An exposed β-sheet poses an awkward chemical problem: a binder has to cover greasy side chains while leaving their polar neighbours with water or a hydrogen-bond partner. The target here, a cyclase from the PVC group of bacteria (possibly one domain of it), mixes leucines and valines with histidines and acidic residues. All structures and binding effects described here are computed predictions, not measurements.

Target sequence: MPHLLVHHKVKDFPTWKAGYDDHKHARDAAGLKELHLLQGAEDPNDVVLLFAAEDLGKMREFLGSDDLKDTMARLGVVPPPLLVELA

The starting design, a 93-residue helical minibinder with no reliably predicted pose: MKKKKKKYSDEAATLLKAIFLIIVGYKKSENNPEMRKKFKKAAKEFIELLKKYGFTDESDIIEAVREQFPSYDPDGDIFKILIDIVKELFEKQ

The predicted pose of the binder on its target:
């Protein structure tokens, strides 16, 4: 099963989390299933995510989309995010 | 000093760093049993993903995580917890 590992900082976790939840429809369309969402214990704005990736083609289209890029900027993701495909 | 030869793929290095952060979360959740379960489950799954990158020995996994964080005490609580989780994972069944 392919996976997607995400690691990034956010400016404000509660703000980011609300927008992340509102963006679930885009992740669903990309075939991404959230397995873990974790905050850093020493920095709650340090976020680690693991997804199962059911469709690599849709996932790659989503990862390169303007929608995701714009959403990350709007939700206060501190660039650059680390988005790593795991086979 | 910093001329460390690349030993791991970028994917493996990112996994190793994520595992460390998860173990820190586990340690700091000692008064929250549900969070400790969540962190421990995540640690095991991330370690399983490392096996796809050739990390099939307990000692190799532990050493690789230590190498990502050389400023941390190699005999400290974080690495003791890592060792326990890796042993538990390899002893399953």
């Amino acid at each position: 099963m392919p996976h997607l590992l995400v690691h990034h900082k956010v400016k404000d976790f509660p703000t980011w989390k609300a927008g992340y939840d509102d963006h679930k429809h885009a992740r669903d369309a990309a075939g991404l299933k959230e397995l873990h969402l974790l905050q850093g214990a020493e920095d709650p704005n340090d976020v680690v995510l693991l997804f199962a990736a059911e469709d690599l083609g849709k996932m790659r289209e989503f990862l390169g989309s303007d929608d995701l890029k714009d959403t990350m900027a709007r939700l206060g993701v501190v660039p650059p995010p680390l988005l790593v495909e795991l086979a | 000093m910093k001329k460390k030869k690349k030993k791991y793929s970028d994917e493996a290095a990112t996994l190793l760093k994520a595992i460390f952060l998860i173990i820190v979360g586990y340690k700091k959740s000692e008064n929250n049993p549900e969070m400790r379960k969540k962190f421990k489950k995540a640690a095991k799954e991330f370690i399983e993903l490392l096996k796809k990158y050739g990390f099939t020995d307990e000692s190799d996994i532990i050493e690789a995580v230590r190498e990502q964080f050389p400023s941390y005490d190699p005999d400290g609580d974080i690495f003791k917890i890592l060792i326990d989780i890796v042993k538990e994972l390899f002893e399953k069944q």

## Candidate 1: L21V, K28L, E45A, Y53I

With L21V and K28L in helix 1 and E45A and Y53I in helix 2, the binder likely ranks below the start, our working design. Two charges give way to nonpolar groups, but neither version docks convincingly, so contacts cannot explain the loss.

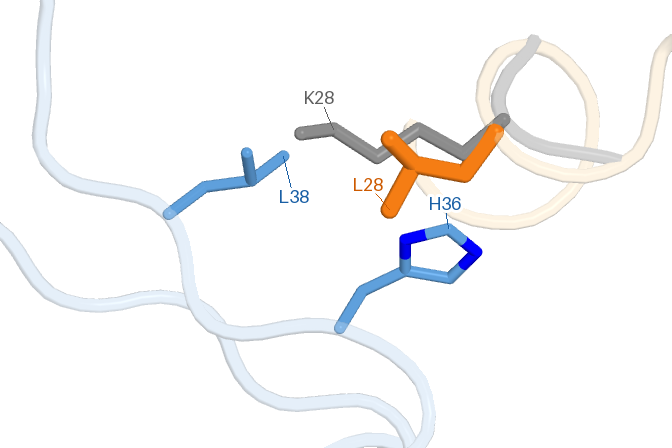
K28L near target His36 and Leu38, with the old binder laid onto the new pose, the old side chain gray, the new orange and target residues blue. Each close-up shows one of several predicted models, with close polar atoms joined by dashes; the text follows the consensus of the predictions, so the two can differ.

## Candidate 2: E45R

Against the target, E45R makes for a worse predicted binder. This reverses a charge on helix 2. The position may prefer an acid, though the pose remains too uncertain to name a partner.

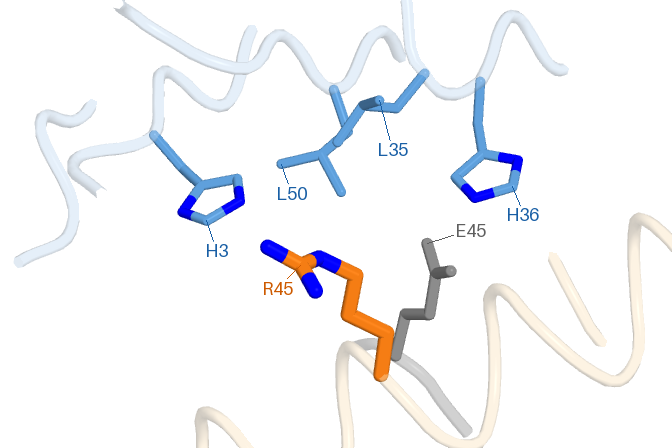
E45R beside target His3, His36 and Leu50.

## Candidate 3: E11M, Y72R

We try E11M in helix 1 with Y72R in a loop, and modelled binding drops. Both shift the net charge in the positive direction, but there is still no dependable interface to interpret.

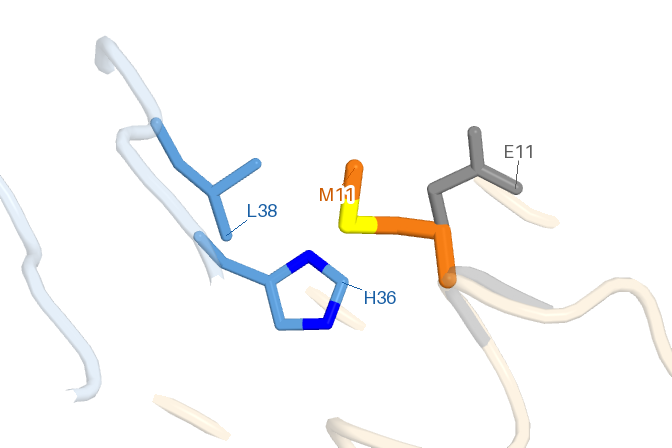
E11M near target His36 and Leu38, with the old binder superposed on the new pose.

## Candidate 4: E11M, T14L

If we introduce E11M and T14L, we see looser predicted binding. Making this stretch of helix 1 greasier yields no settled pose, and the start remains the working design.

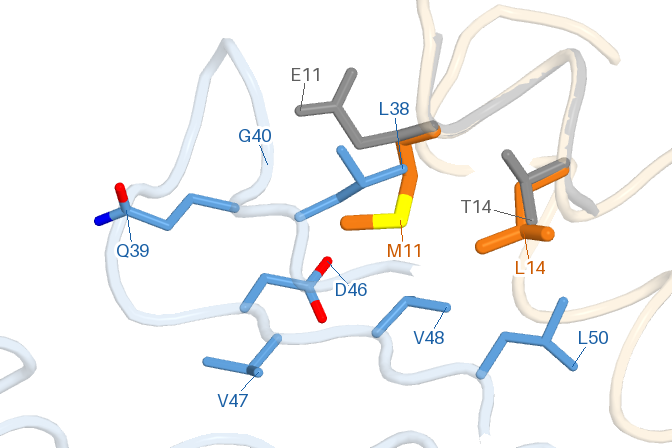
T14L and E11M near target Leu38, Val48 and Leu50, with the old binder superposed on the new pose.

## Candidate 5: A18M

Once A18M is introduced, the predicted interaction strengthens greatly. A well-defined pose appears, with Met18 on binder helix 1 lying against target Leu5 and His7. Methionine is long, flexible and nonpolar, and plausibly reaches a patch of sheet that alanine's methyl cannot. The edit enters the working design.

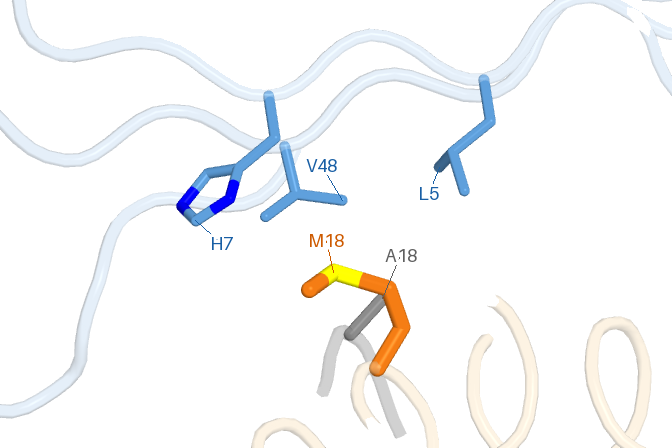
A18M with target Leu5, His7 and Val48.

## Candidate 6: T14A, F20L

A quick look at T14A with F20L, both in helix 1: the pair seems to help predicted binding. Binder Thr14 rests on target Leu5, whereas Ala14 only grazes Leu5, Leu82 and Val84. Binder position 20 has no persistent target contact before or after. The helix may seat more comfortably, but the contacts do not establish why. Both edits are kept.

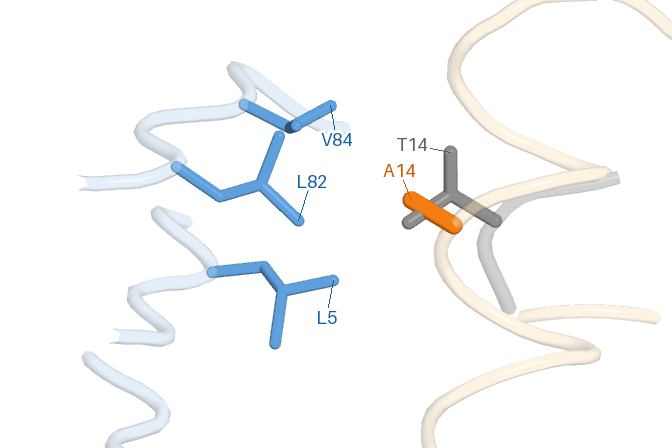
T14A with target Leu5, Leu82 and Val84.

## Candidate 7: I47A

With I47A, the binder likely ranks below the working design. Neither side chain at this helix 2 position holds a target contact. Perhaps losing isoleucine's bulk weakens the binder's own packing, and Ile47 stays.

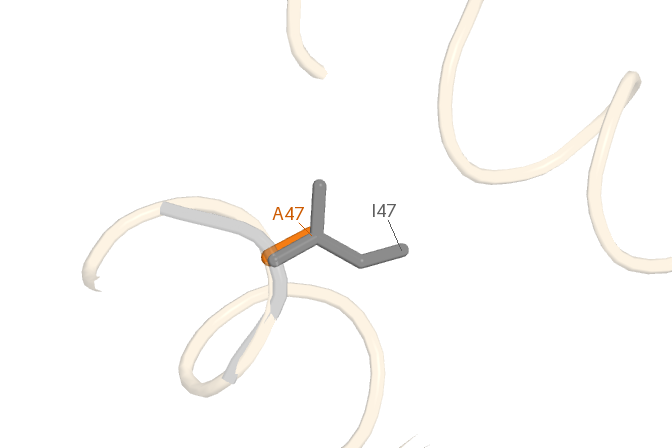
I47A, with no target residue close enough to draw.

## Candidate 8: L21Y

Against the target, L21Y makes for an essentially unchanged binder in the prediction. Binder Leu21 only brushes target His7 and Asp46; Tyr21 hydrogen-bonds to Asp46 and leans on Val48.

Elsewhere, binder Ala14 replaces Glu11 against target Val84, and binder Phe39 replaces Lys28 against target Ala41. Gains and losses may cancel, and the edit is not kept.

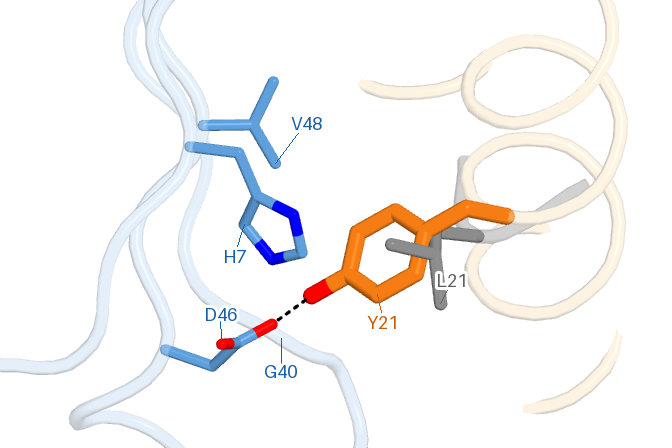
L21Y with target His7, Asp46 and Val48.

## Candidate 9: A14Q, K52I, D77E

We try A14Q, K52I and D77E, and computed binding falls. Light touches become packing contacts, binder Gln14 with target Leu82 and binder Ile52 with target Ala87, while position 77 in helix 4 still has no steady partner. These added contacts do not explain the decline, and all three edits are dropped.

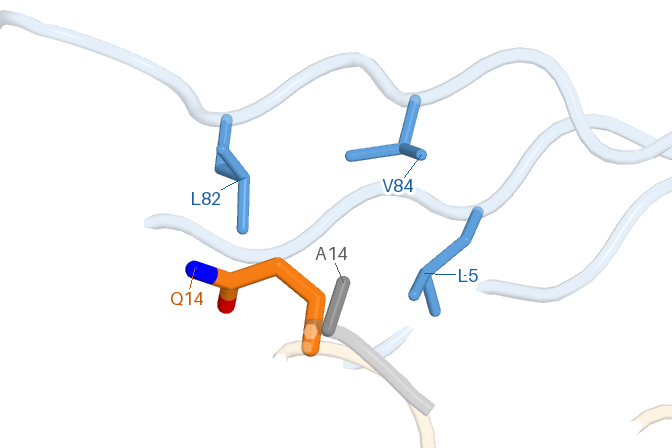
A14Q with target Leu5, Leu82 and Val84.

## Candidate 10: K17R

If we introduce K17R in helix 1, predicted binding holds about steady. Lysine's glancing contact with target His7 disappears, while binder Leu21 settles against target Val48. A swap that preserves charge at the rim plausibly matters little, and Lys17 stays.

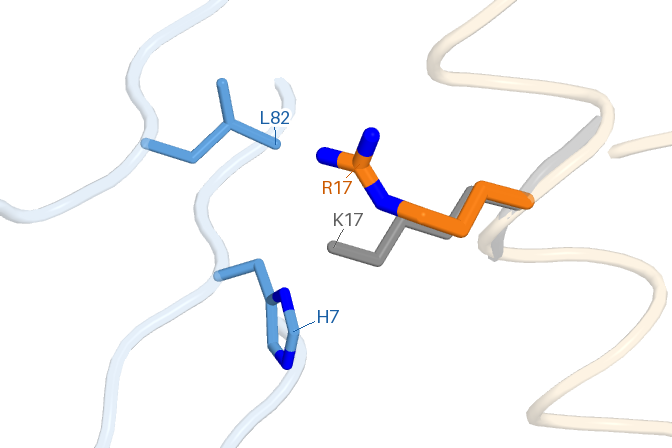
K17R near target His7 and Leu82.

## Candidate 11: A14Q, G25N, F39Y, E45D

Once A14Q, G25N, F39Y and E45D are introduced, the modelled interaction strengthens. Binder Gly25 scarcely meets target Ala41, but Asn25 lies against the loop at Gly40 and Ala41 and hydrogen-bonds to the Ala41 backbone. On helix 2, Tyr39 retains phenylalanine's contact with target Leu38, adds Ala41, and hydrogen-bonds to the backbone of Gln39 and Ala41. An amide and a hydroxyl suit such a turn, where small side chains leave the main chain accessible.

Binder Gln14 now covers target Leu82 and Val84. Binder Asp45 preserves glutamate's hydrogen bond to target His36, packing there instead of against Leu50. Elsewhere, binder Lys52 engages target Met1 and Ala87, binder Ala42 meets target Leu38, and binder Lys28 leaves target Ala41. The backbone bonds are an attractive explanation, but no edit is isolated. All four carry forward.

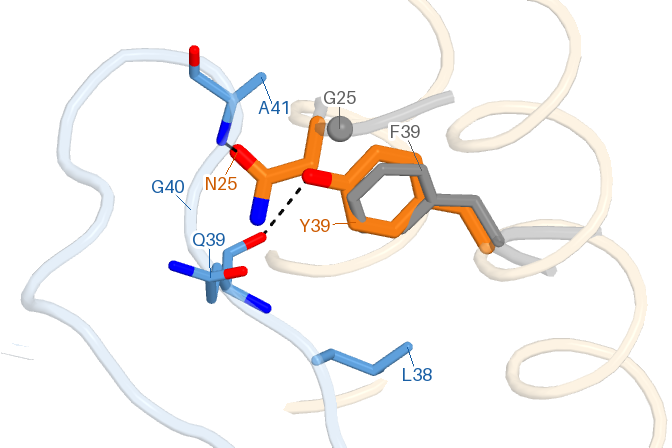
F39Y and G25N with target Leu38, Gln39, Gly40 and Ala41.

## Candidate 12: L21Y, I22L, F46I

On a quick pass, L21Y, I22L and F46I together seem to help computed binding. Where leucine only skims the sheet, binder Tyr21 lies across target His7, Asp46 and Val48 and hydrogen-bonds to Asp46. Binder Leu22 touches target Leu38 more lightly than isoleucine does, and binder Ile46 keeps phenylalanine's contact with target Leu50 but loses Leu5. Binder Glu11, Asn25 and Ala42 also lose packing against target Val84, Gly40 and Leu38, respectively.

Since L21Y alone is neutral in candidate 8, any benefit from tyrosine probably depends on its surroundings. All three edits join the working design.

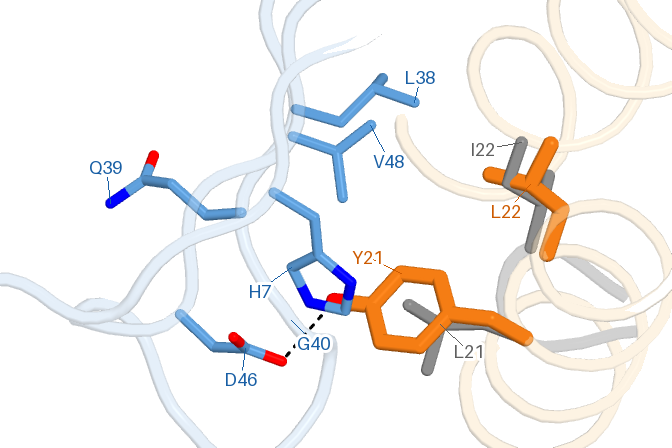
L21Y and I22L with target His7, Leu38, Asp46 and Val48.

## Candidate 13: T56S, D84S

With T56S in a loop and D84S in helix 4, the binder likely ranks alongside the working design. Neither position engages the target consistently, before or after, which fits the indifference. Neither edit is retained.

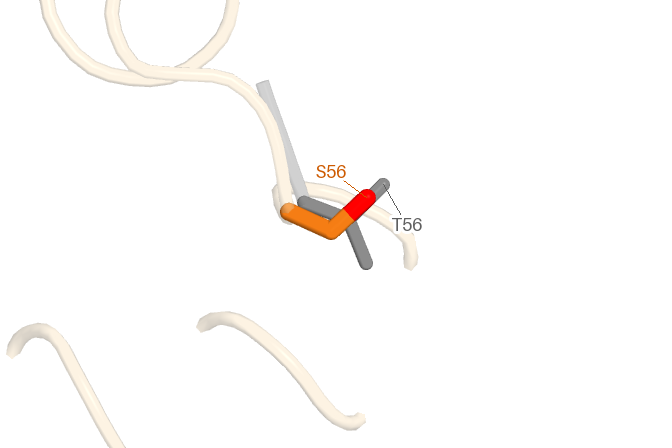
T56S, with no target residue near enough to show.

## Candidate 14: N25L, A42W, L49I

Against the target, N25L, A42W and L49I make for a far worse predicted binder. The pose changes. Binder Ala42 sits against target His36, whereas Trp42 lies on His3, Leu50 and Leu86 and hydrogen-bonds to the Ala87 backbone. Binder Leu25 loses asparagine's bond to target Ala41 and meets His36 and Leu38 instead; binder Ile49 loses leucine's hold on target His3 and Leu50.

The indole may be too large for the original arrangement, though the other edits could share the blame. None is kept.

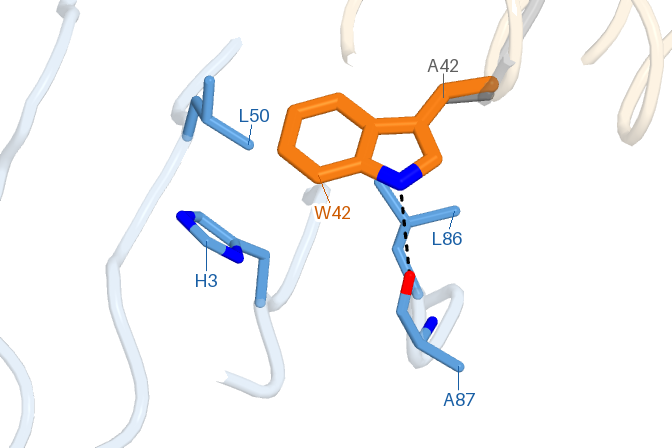
A42W with target His3, Leu50, Leu86 and Ala87, with the old binder superposed on the new pose.

## Candidate 15: E11R, Y21N, K28R, L49K

We try E11R, Y21N, K28R and L49K, and modelled binding drops sharply. No reliable pose survives. In the working design, Glu11 rests on target Leu86, Tyr21 spans target His7, Asp46 and Val48, Lys28 forms a salt bridge with target Glu42, and Leu49 covers target His3 and Leu50. Removing the ring and putting a charge on a nonpolar contact are plausible costs, but they cannot be separated. The working design stands.

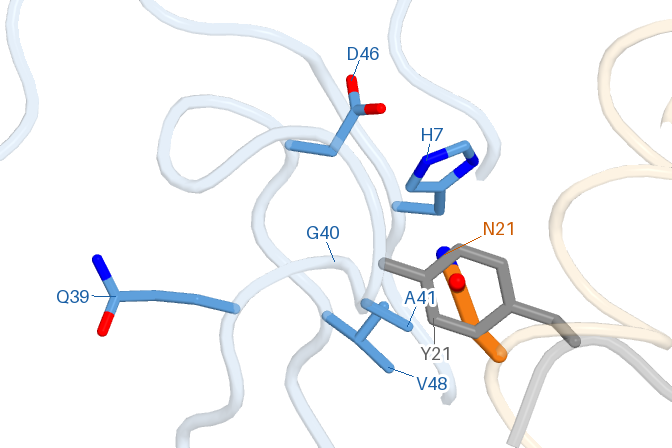
Y21N near target His7, Asp46 and Val48.

## Candidate 16: Y21E, I46V, Y53F

If we introduce Y21E, I46V and Y53F, we see much looser predicted binding. Binder Glu21 hydrogen-bonds to target His7 but gives up tyrosine's packing and its bond to target Asp46, which may now repel it. The shorter binder Val46 loses target Leu50. Binder Phe53 sits more firmly on target Leu86 than tyrosine does, apparently without compensating. The edits are discarded.

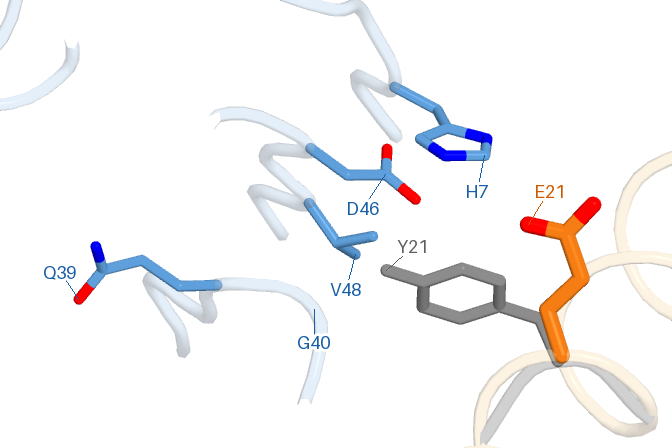
Y21E near target His7, Asp46 and Val48.

## What this target wants

The best design is candidate 12, predicted to bind far better than the start. It carries T14Q (by way of alanine), A18M, F20L, L21Y, I22L, G25N, F39Y, E45D and F46I.

Its sequence: MKKKKKKYSDEAAQLLKMILYLIVNYKKSENNPEMRKKYKKAAKDIIELLKKYGFTDESDIIEAVREQFPSYDPDGDIFKILIDIVKELFEKQ

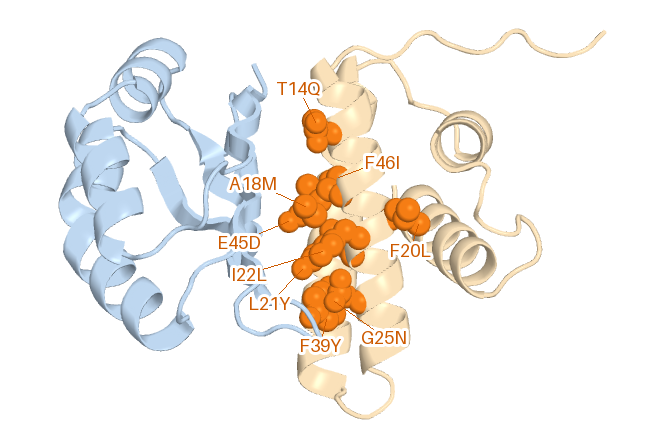
The final complex, with the target pale blue, the binder pale orange and side chains that differ from the start as orange spheres.

The predictions favor two helices laid across the sheet with a nonpolar centre. The clearest evidence is for a long, flexible side chain at binder position 18, where methionine covers target Leu5, His7 and Val48. Binder Ile46 and Leu49 supply aliphatic packing on target Leu50, while binder Glu11, Gln14 and Leu15 cover the target strand bearing Leu82, Val84 and Leu86.

Around that centre, they favor matched polar groups, on evidence mostly from combined edits and modelled contacts. Binder Asn25 and Tyr39 bond to the target backbone around Ala41, and binder Tyr21 offers a ring for packing and a hydroxyl for target Asp46. An acid at binder position 45 pairs with target His36, and binder Lys28 and Lys52 reach target Glu42 and the Met1 backbone, respectively.

The predictions argue against arginine at binder position 45 and against trimming Ile47 to alanine, even though it lies outside the interface. More tentatively, because those edits come in groups, they disfavor bulk at binder position 42, charge at 49, leucine at 25, and a small polar or acidic replacement for Tyr21.